# Side-chain changes in an antibody Fv modelled against a carrier domain

The target is a carrier domain-containing protein from Micromonosporaceae.

Target sequence: MQATFAAVAERISVTSGVAVDRLRPETTLKELALDSFLLVEMAVDLQEEFDAIFTQEDLHRVSTVGDLVELLNTTQAADVRARSAANHG

Starting Fv, numbered sequentially along each chain: VH: QVQLVESGGGSVQPGRSLRLSCEASGFTLSNGNMHWVRQPPGKGLEWVSSIDDIIDIIAYADSVKGRFTISRDNARNSLYLQMNSLRLEDTAFYYCAKWEVGGDDWGDYPTYWGQGTLVTVSS VL: QSVLTQPPSASGTPGQRVTISCSGSSSNIGANSVYWYQQLPGTAPKLLIYRNNNRPSGVPDRFSGSRSGTSASLAISGLRSEDEADYYCAAADNSLGIKRVFGTGTKVTVL

The two are predicted to dock like this:
Amino acid sequence: MQATFAAVAERISVTSGVAVDRLRPETTLKELALDSFLLVEMAVDLQEEFDAIFTQEDLHRVSTVGDLVELLNTTQAADVRARSAANHG
Amino acid sequence: QVQLVESGGGSVQPGRSLRLSCEASGFTLSNGNMHWVRQPPGKGLEWVSSIDDIIDIIAYADSVKGRFTISRDNARNSLYLQMNSLRLEDTAFYYCAKWEVGGDDWGDYPTYWGQGTLVTVSS
Amino acid sequence: QSVLTQPPSASGTPGQRVTISCSGSSSNIGANSVYWYQQLPGTAPKLLIYRNNNRPSGVPDRFSGSRSGTSASLAISGLRSEDEADYYCAAADNSLGIKRVFGTGTKVTVL
């Protein structure tokens, strides 16, 4: 399932308390006053919602909300499994 | 393997200072969410302070704000708690902890705790 | 200051089910995941349940957690003597940044 900025922004609003209409793709995760613990928890919830697979290291490279949306869409579970199977030959 | 070792506890009179240290091994502190948690003997756990350098956040419990300072020394892979103006109610075991979250694909990412160091404040 | 309320004690005989409640607010349990810690006498706390209902490796499946609204619960089924310990819930609290709160603690006694 493709992640949209709107869906991700709704999740961030719930977790951070920042109003959804103040979120932009360029909003940094640092601005949200979420520590790395809460950021990881939110990211895990998003992985489950959008069926994505990425690592904690992948998350640490994300700077903005837009980057997070892109991470979710480039790490769809079906695509990750296909790449893993091809590499394990 | 992650290991946290606290030191610097002891007995002091009210109004004095102590500095607690926590040395980490098996991970790099500069990429983590680290905490001090205290427990008065025979009582419950109380969060004291946290530091997270990924997002530049430092936080303190109201009971210690203005008296305690959390800091980190990346070269020594160590976390510190400077405790000034100590009071009787600051008497506790002080634990250093790393608070992590894992997803299903990340395996278990438990919170790691040191074994604690005792601070006693008494006249 | 703790803002999560737990009963001070709970007890059961071996084999029974014991539940421990944890009551919070919209800014902590209502918004964030609940963690449970077991503290055996004379030891540091140990993670028992993460993200409401997940068990780390090595934690038996007789420990289970749940979260609903602003409350959470830990259940211990098939109670054993080694389960005699203090149990704490914890959550982040969003009302003042990244503050964390612990529950008041529940002493579980095996009769």
């Amino acid at each position: 399932m493709q992640a949209t900025f709107a869906a991700v922004a709704e999740r961030i609003s719930v977790t951070s308390g920042v109003a959804v209409d103040r979120l932009r793709p360029e909003t940094t995760l640092k601005e949200l006053a979420l520590d790395s613990f809460l950021l990881v928890e939110m990211a895990v919830d998003l992985q489950e919602e959008f069926d994505a697979i990425f690592t904690q290291e992948d998350l640490h490279r994300v700077s903005t909300v837009g980057d997070l949306v892109e991470l979710l869409n480039t790490t769809q579970a079906a695509d990750v499994r296909a790449r893993s199977a091809a590499n394990h030959g | 393997q992650v290991q946290l070792v606290e030191s610097g506890g002891g007995s002091v009179q009210p109004g004095r200072s102590l500095r607690l240290s926590c040395e980490a091994s098996g991970f790099t502190l500069s990429n983590g969410n680290m905490h001090w948690v205290r427990q008065p003997p025979g009582k419950g756990l109380e969060w004291v302070s946290s530091i997270d350098d990924i997002i530049d956040i430092i936080a303190y419990a109201d009971s210690v704000k203005g008296r305690f300072t959390i800091s980190r020394d990346n070269a020594r892979n160590s976390l510190y708690l400077q405790m000034n103006s100590l009071r009787l109610e600051d008497t506790a075991f002080y634990y250093c902890a790393k608070w992590e979250v894992g997803g299903d694909d990340w395996g278990d990412y438990p919170t790691y705790w040191g074994q604690g160091t005792l601070v006693t404040v008494s006249s | 200051q703790s803002v999560l309320t737990q009963p001070p004690s709970a007890s059961g005989t071996p084999g029974q089910r014991v539940t421990i409640s944890c009551s919070g607010s919209s800014s902590n349990i209502g918004a964030n995941s609940v963690y449970w810690y077991q503290q055996l006498p004379g030891t540091a706390p140990k993670l028992l349940i993460y993200r409401n209902n997940n068990r780390p490796s090595g934690v038996p499946d007789r420990f289970s957690g749940s979260r609903s609204g602003t409350s959470a619960s830990l259940a211990i089924s098939g109670l054993r003597s080694e389960d005699e310990a203090d149990y704490y819930c914890a959550a982040a609290d969003n009302s003042l940044g990244i503050k964390r709160v612990f529950g008041t603690g529940t002493k579980v006694t095996v009769l």

All structures and effects on binding are computed, and none has been measured.

## 1. Heavy Ile55 and light Ser33

With lysine in place of heavy Ile55 and aspartate in place of light Ser33, predicted binding is much weaker. Ile55, in CDR-H2, rests against target Asp35, while Ser33, in CDR-L1, grazes target Glu41. Aspartate might repel that glutamate, but the mutant has no reliable pose to show it.

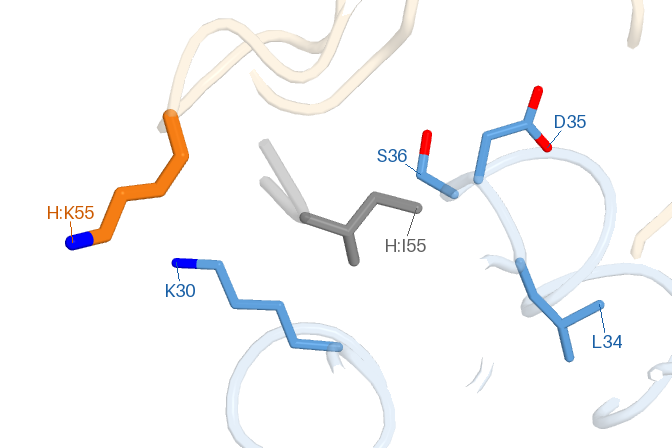
Lysine in place of heavy Ile55, overlaid on the parent pose near target Lys30, Asp35 and Ser36, with the old side chain gray, the new orange and target residues blue. Throughout, dashed lines are the polar contacts of just the one model drawn; the text goes by what most predictions agree on, which may be fewer bonds.

## 2. Heavy Ile55 and light Asn52

Tryptophan in place of heavy Ile55, with aspartate in place of light Asn52, is expected to give a weaker binder. A bulky ring replaces the side chain lying against target Asp35, whereas Asn52, in CDR-L2, has no persistent contact to lose. The mutant's placement is uncertain, leaving the cause open.

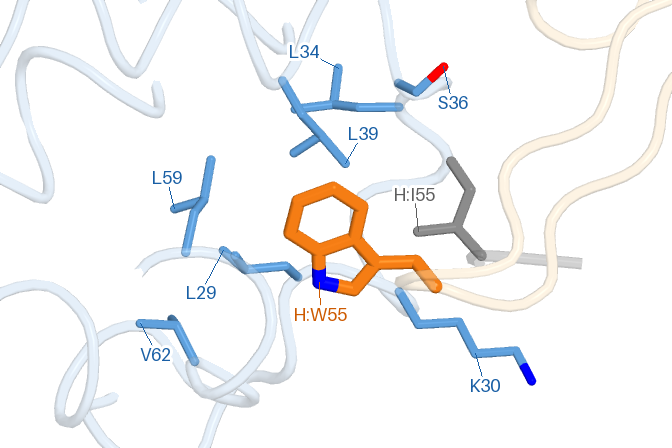
Tryptophan in place of heavy Ile55, with target Lys30, Leu34, Ser36 and Leu39.

## 3. Heavy Asp56 and light Arg51

Leucine in place of heavy Asp56 and valine in place of light Arg51 make predicted binding much weaker. Asp56 only brushes target Lys30, but Arg51 lies against target Val44 and forms salt bridges with Asp45 and Glu48. Losing that charge is the likelier cause, although the changes come together and yield no dependable pose.

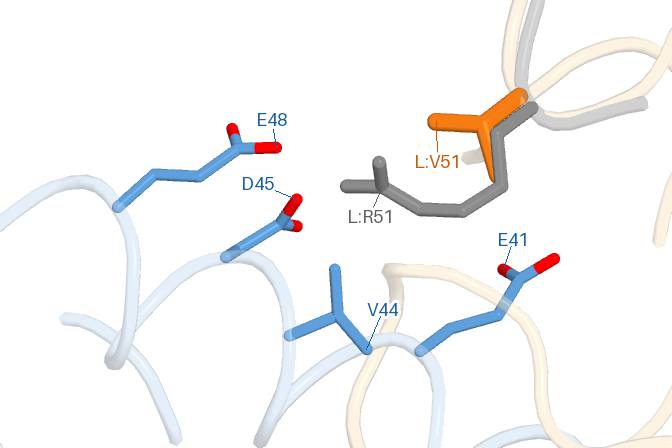
Valine in place of light Arg51, overlaid on the parent pose near target Val44, Asp45 and Glu48.

## 4. Heavy Ile55 and Glu100

The mutant with arginine in place of heavy Ile55 and tyrosine in place of heavy Glu100 is expected to be a weaker binder. Glu100, in CDR-H3, scarcely reaches target Phe37. Arginine could in principle pair with target Asp35, but no trustworthy pose emerges. Each replacement of Ile55 so far has a companion change, so its own effect is unknown.

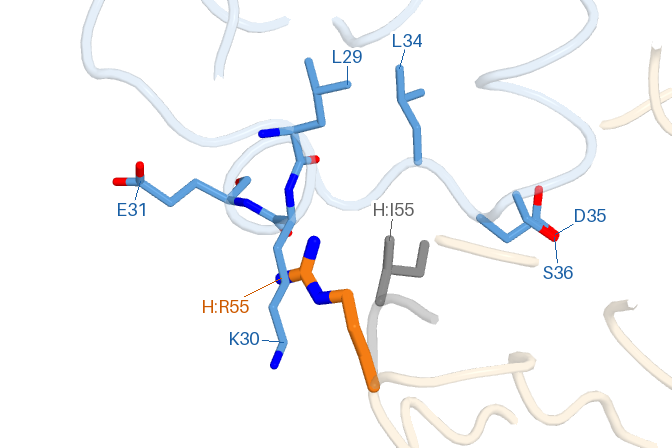
Arginine in place of heavy Ile55, overlaid on the parent pose near target Lys30, Glu31 and Asp35.

## 5. Light Arg51

Predicted binding is much weaker with tyrosine alone in place of light Arg51. The pose is unresolved. Tyrosine offers bulk and a hydroxyl but cannot form salt bridges with target Asp45 and Glu48, which suggests that this acidic patch needs a positive charge.

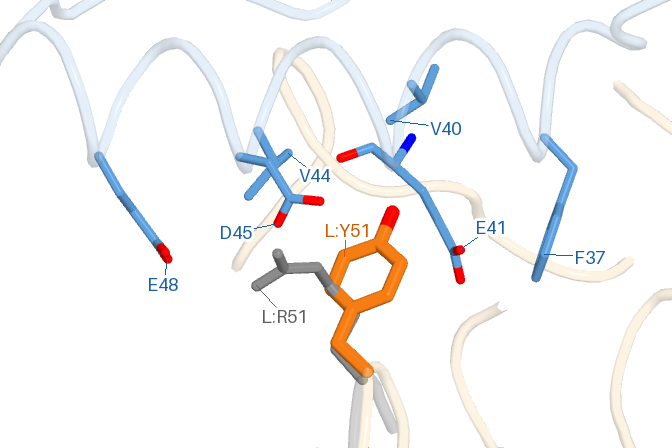
Tyrosine in place of light Arg51, overlaid on the parent pose near target Glu41, Val44, Asp45 and Glu48.

## 6. Heavy Gly32 and light Arg100

Serine in place of heavy Gly32, together with glutamate in place of light Arg100, is expected to give a much weaker binder. Gly32, in CDR-H1, just reaches target Ser36, and Arg100, in CDR-L3, forms a salt bridge with target Asp35. Reversing that charge could turn attraction into repulsion, though the mutant's position is undetermined and the serine may contribute.

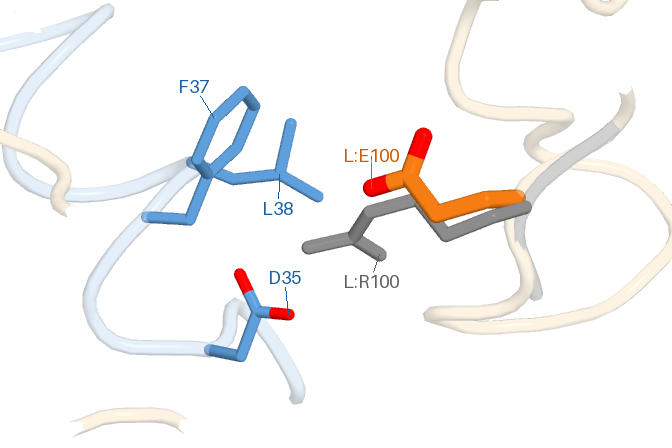
Glutamate in place of light Arg100, overlaid on the parent pose near target Asp35, Phe37 and Leu38.

## 7. Light Ala31 and Arg100

With valine in place of light Ala31 and glutamine in place of light Arg100, predicted binding is much weaker. Ala31 makes only glancing contact with target Val14, and again no reliable pose emerges. Since neutral glutamine also accompanies a large loss, the missing salt bridge to target Asp35 may matter even without repulsion, though neither mutant isolates Arg100.

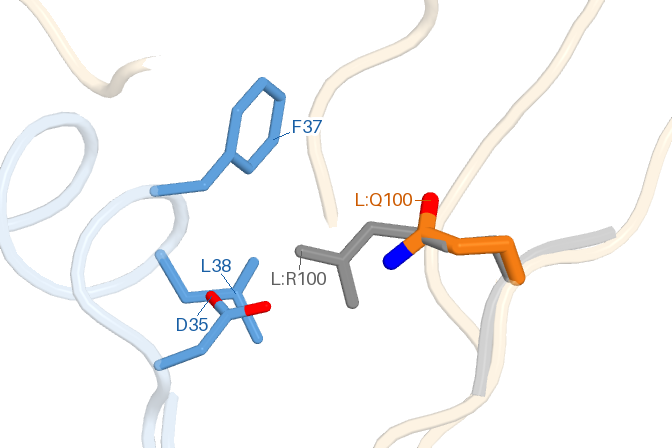
Glutamine in place of light Arg100, overlaid on the parent pose near target Asp35, Phe37 and Leu38.

## 8. Light Gly30 and Asn32

Valine in place of light Gly30 and phenylalanine in place of light Asn32 make predicted binding much stronger. In CDR-L1, neither glycine nor valine at position 30 holds a lasting contact. Asn32 skims target Thr15 and Leu38, whereas phenylalanine settles against both and against Leu34. Covering this largely nonpolar patch plausibly explains the gain, though valine may help shape the loop. Elsewhere, heavy Trp106 gains a hydrogen bond to target Gln47, and heavy Tyr109 meets target Phe37. This mutant becomes the parent sequence.

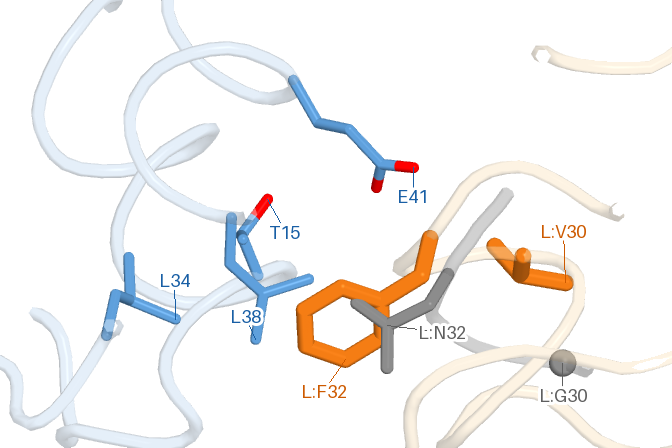
Phenylalanine in place of light Asn32 and valine in place of light Gly30, with target Thr15, Leu34 and Leu38.

## 9. Light Arg51

The mutant with proline in place of light Arg51 is expected to be a much weaker binder. Contact with target Val44 and the salt bridges to Asp45 and Glu48 give way to a faint touch on Glu41. A new salt bridge between heavy Asp56 and target Lys30 apparently cannot compensate.

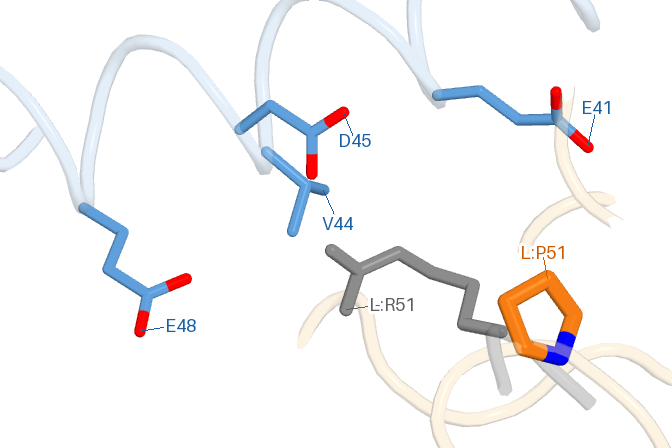
Proline in place of light Arg51, with target Glu41, Val44, Asp45 and Glu48.

## 10. Light Arg51

Serine in place of light Arg51 leaves predicted binding much weaker. It hydrogen-bonds to target Glu41 but loses arginine's contacts with Val44, Asp45 and Glu48. Aromatic, nonpolar and small polar replacements all fare poorly, pointing to a need for reach combined with positive charge.

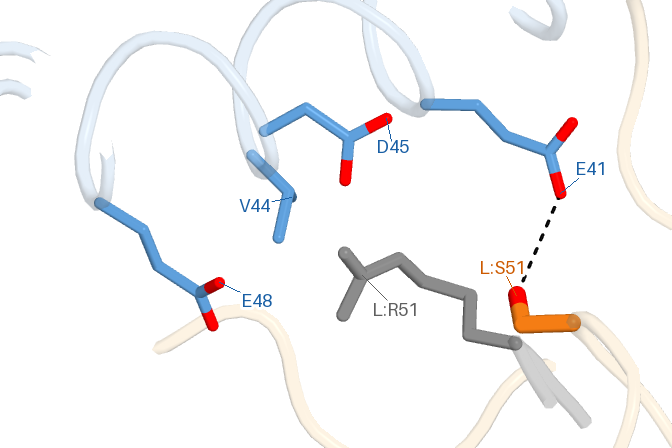
Serine in place of light Arg51, with target Glu41, Val44, Asp45 and Glu48.

## 11. Light Phe32

With tryptophan in place of light Phe32, predicted binding is essentially unchanged. The larger ring still covers target Thr15, Leu34 and Leu38, extends to Glu41 and hydrogen-bonds to the Thr15 backbone. Losses elsewhere, including the salt bridge from light Arg51 to target Glu48, may offset these additions. The parent sequence keeps phenylalanine.

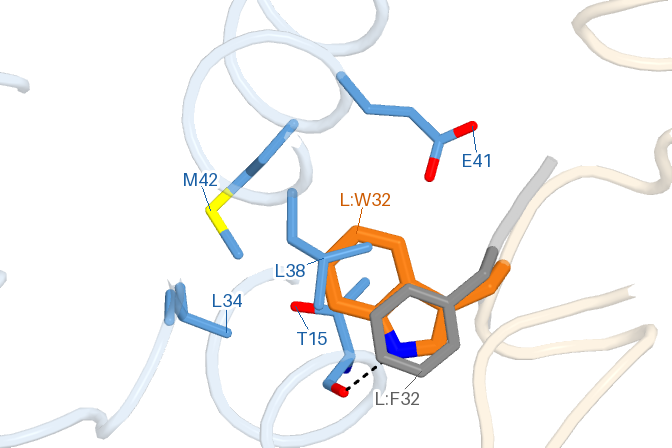
Tryptophan in place of light Phe32, with target Thr15, Leu34, Leu38 and Glu41.

## 12. Heavy Ile54 and Trp106

Asparagine in place of heavy Ile54 and phenylalanine in place of heavy Trp106 are expected to make a stronger binder. Asparagine retains little of isoleucine's contact with target Ser36. Phenylalanine, in CDR-H3, gives up hydrogen bonds to target Gln47 and the Phe54 backbone, yet still nestles among Val40, Val44, Gln47, Phe54, Thr55, Gln56 and Leu59. The heavy Val101 backbone gains a hydrogen bond to target Gln56. The smaller ring may seat the loop better, but the changes cannot be credited separately. Both enter the parent sequence.

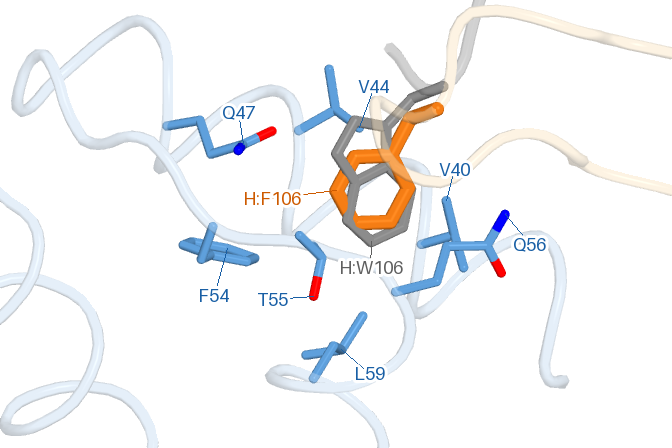
Phenylalanine in place of heavy Trp106, with target Val40, Val44, Gln47, Phe54 and Leu59.

## 13. Light Ser33

Predicted binding is stronger with asparagine in place of light Ser33. Serine lies against target Glu41 and hydrogen-bonds to it through the backbone, whereas asparagine bonds to target Asp45. Light Tyr35 now leans on Glu41, and light Arg51 gains a salt bridge there and regains one with Asp45. The longer amide seems to improve the polar network along this acidic helix, and it joins the parent sequence.

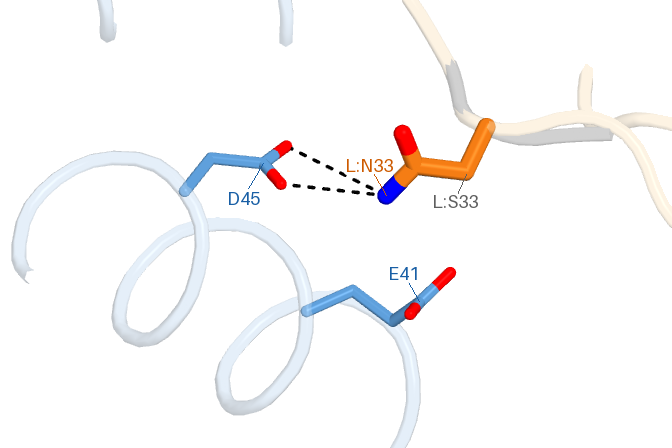
Asparagine in place of light Ser33, with target Glu41 and Asp45.

## 14. Heavy Gly103 and Phe106

Asparagine in place of heavy Gly103, with leucine in place of heavy Phe106, is expected to give a much weaker binder. Asparagine touches target Val44 and hydrogen-bonds to Gln47, but the backbone bonds from heavy positions 101 and 103 to target Gln56 disappear. Leucine keeps target Gln47, Phe54 and Thr55 while losing Val40, Val44, Gln56 and Leu59. An underfilled pocket, a reshaped loop or both could be responsible.

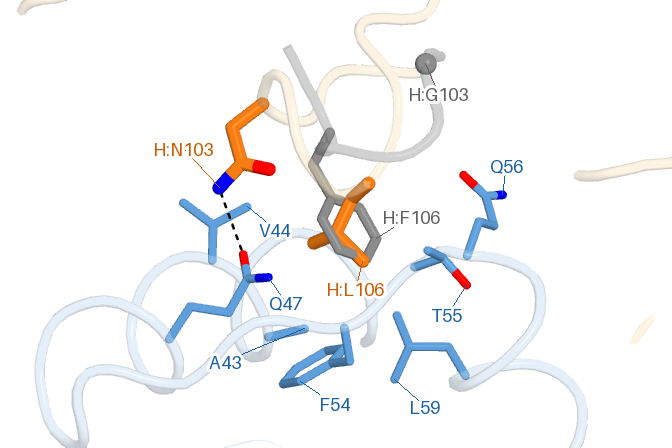
Leucine in place of heavy Phe106 and asparagine in place of heavy Gly103, with target Val44, Gln47, Phe54 and Gln56.

## 15. Light Phe32

Proline in place of light Phe32 makes predicted binding much weaker. The mutant cannot be placed with confidence. Proline probably lacks the reach to cover target Thr15, Leu34 and Leu38, and may also distort CDR-L1.

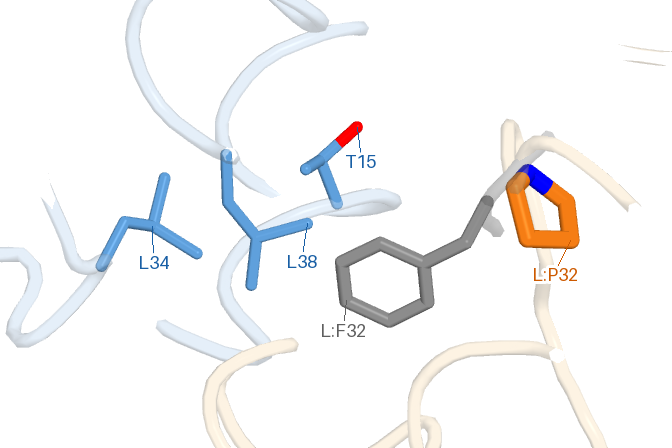
Proline in place of light Phe32, overlaid on the parent pose near target Thr15, Leu34 and Leu38.

## What the target asks of a binder

The best design is mutant 13, which carries heavy Asn54 and Phe106 and light Val30, Phe32 and Asn33. Its interface is confidently modelled, and its predicted binding is much stronger than that of the starting Fv.

Final sequence: VH: QVQLVESGGGSVQPGRSLRLSCEASGFTLSNGNMHWVRQPPGKGLEWVSSIDDNIDIIAYADSVKGRFTISRDNARNSLYLQMNSLRLEDTAFYYCAKWEVGGDDFGDYPTYWGQGTLVTVSS VL: QSVLTQPPSASGTPGQRVTISCSGSSSNIVAFNVYWYQQLPGTAPKLLIYRNNNRPSGVPDRFSGSRSGTSASLAISGLRSEDEADYYCAAADNSLGIKRVFGTGTKVTVL

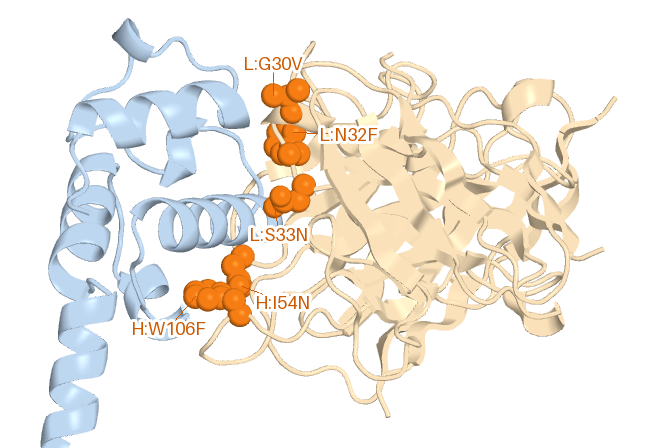
The final complex, with the target pale blue, the binder pale orange and side chains that differ from the start as orange spheres.

The predictions favor aromatic rings at two largely nonpolar sites. Phenylalanine or tryptophan at light position 32 covers target Thr15, Leu34 and Leu38, and phenylalanine at heavy position 106 fills the pocket lined by target Val40, Val44, Phe54 and Leu59. Heavy Trp99, Val101 and Tyr109 and light Tyr35 also surround target Phe37, although these binder positions remain untested.

At the target's acidic residues, the predictions favor positive charges and hydrogen-bond donors: light Arg51 for Glu41, Asp45 and Glu48, light Asn33 for Asp45 and, less certainly, light Arg100 for Asp35. They argue against an uncharged residue at light position 51 or proline at light position 32. On the evidence of paired changes only, they also discourage replacing light Arg100 or heavy Ile55, or combining heavy Asn103 with Leu106.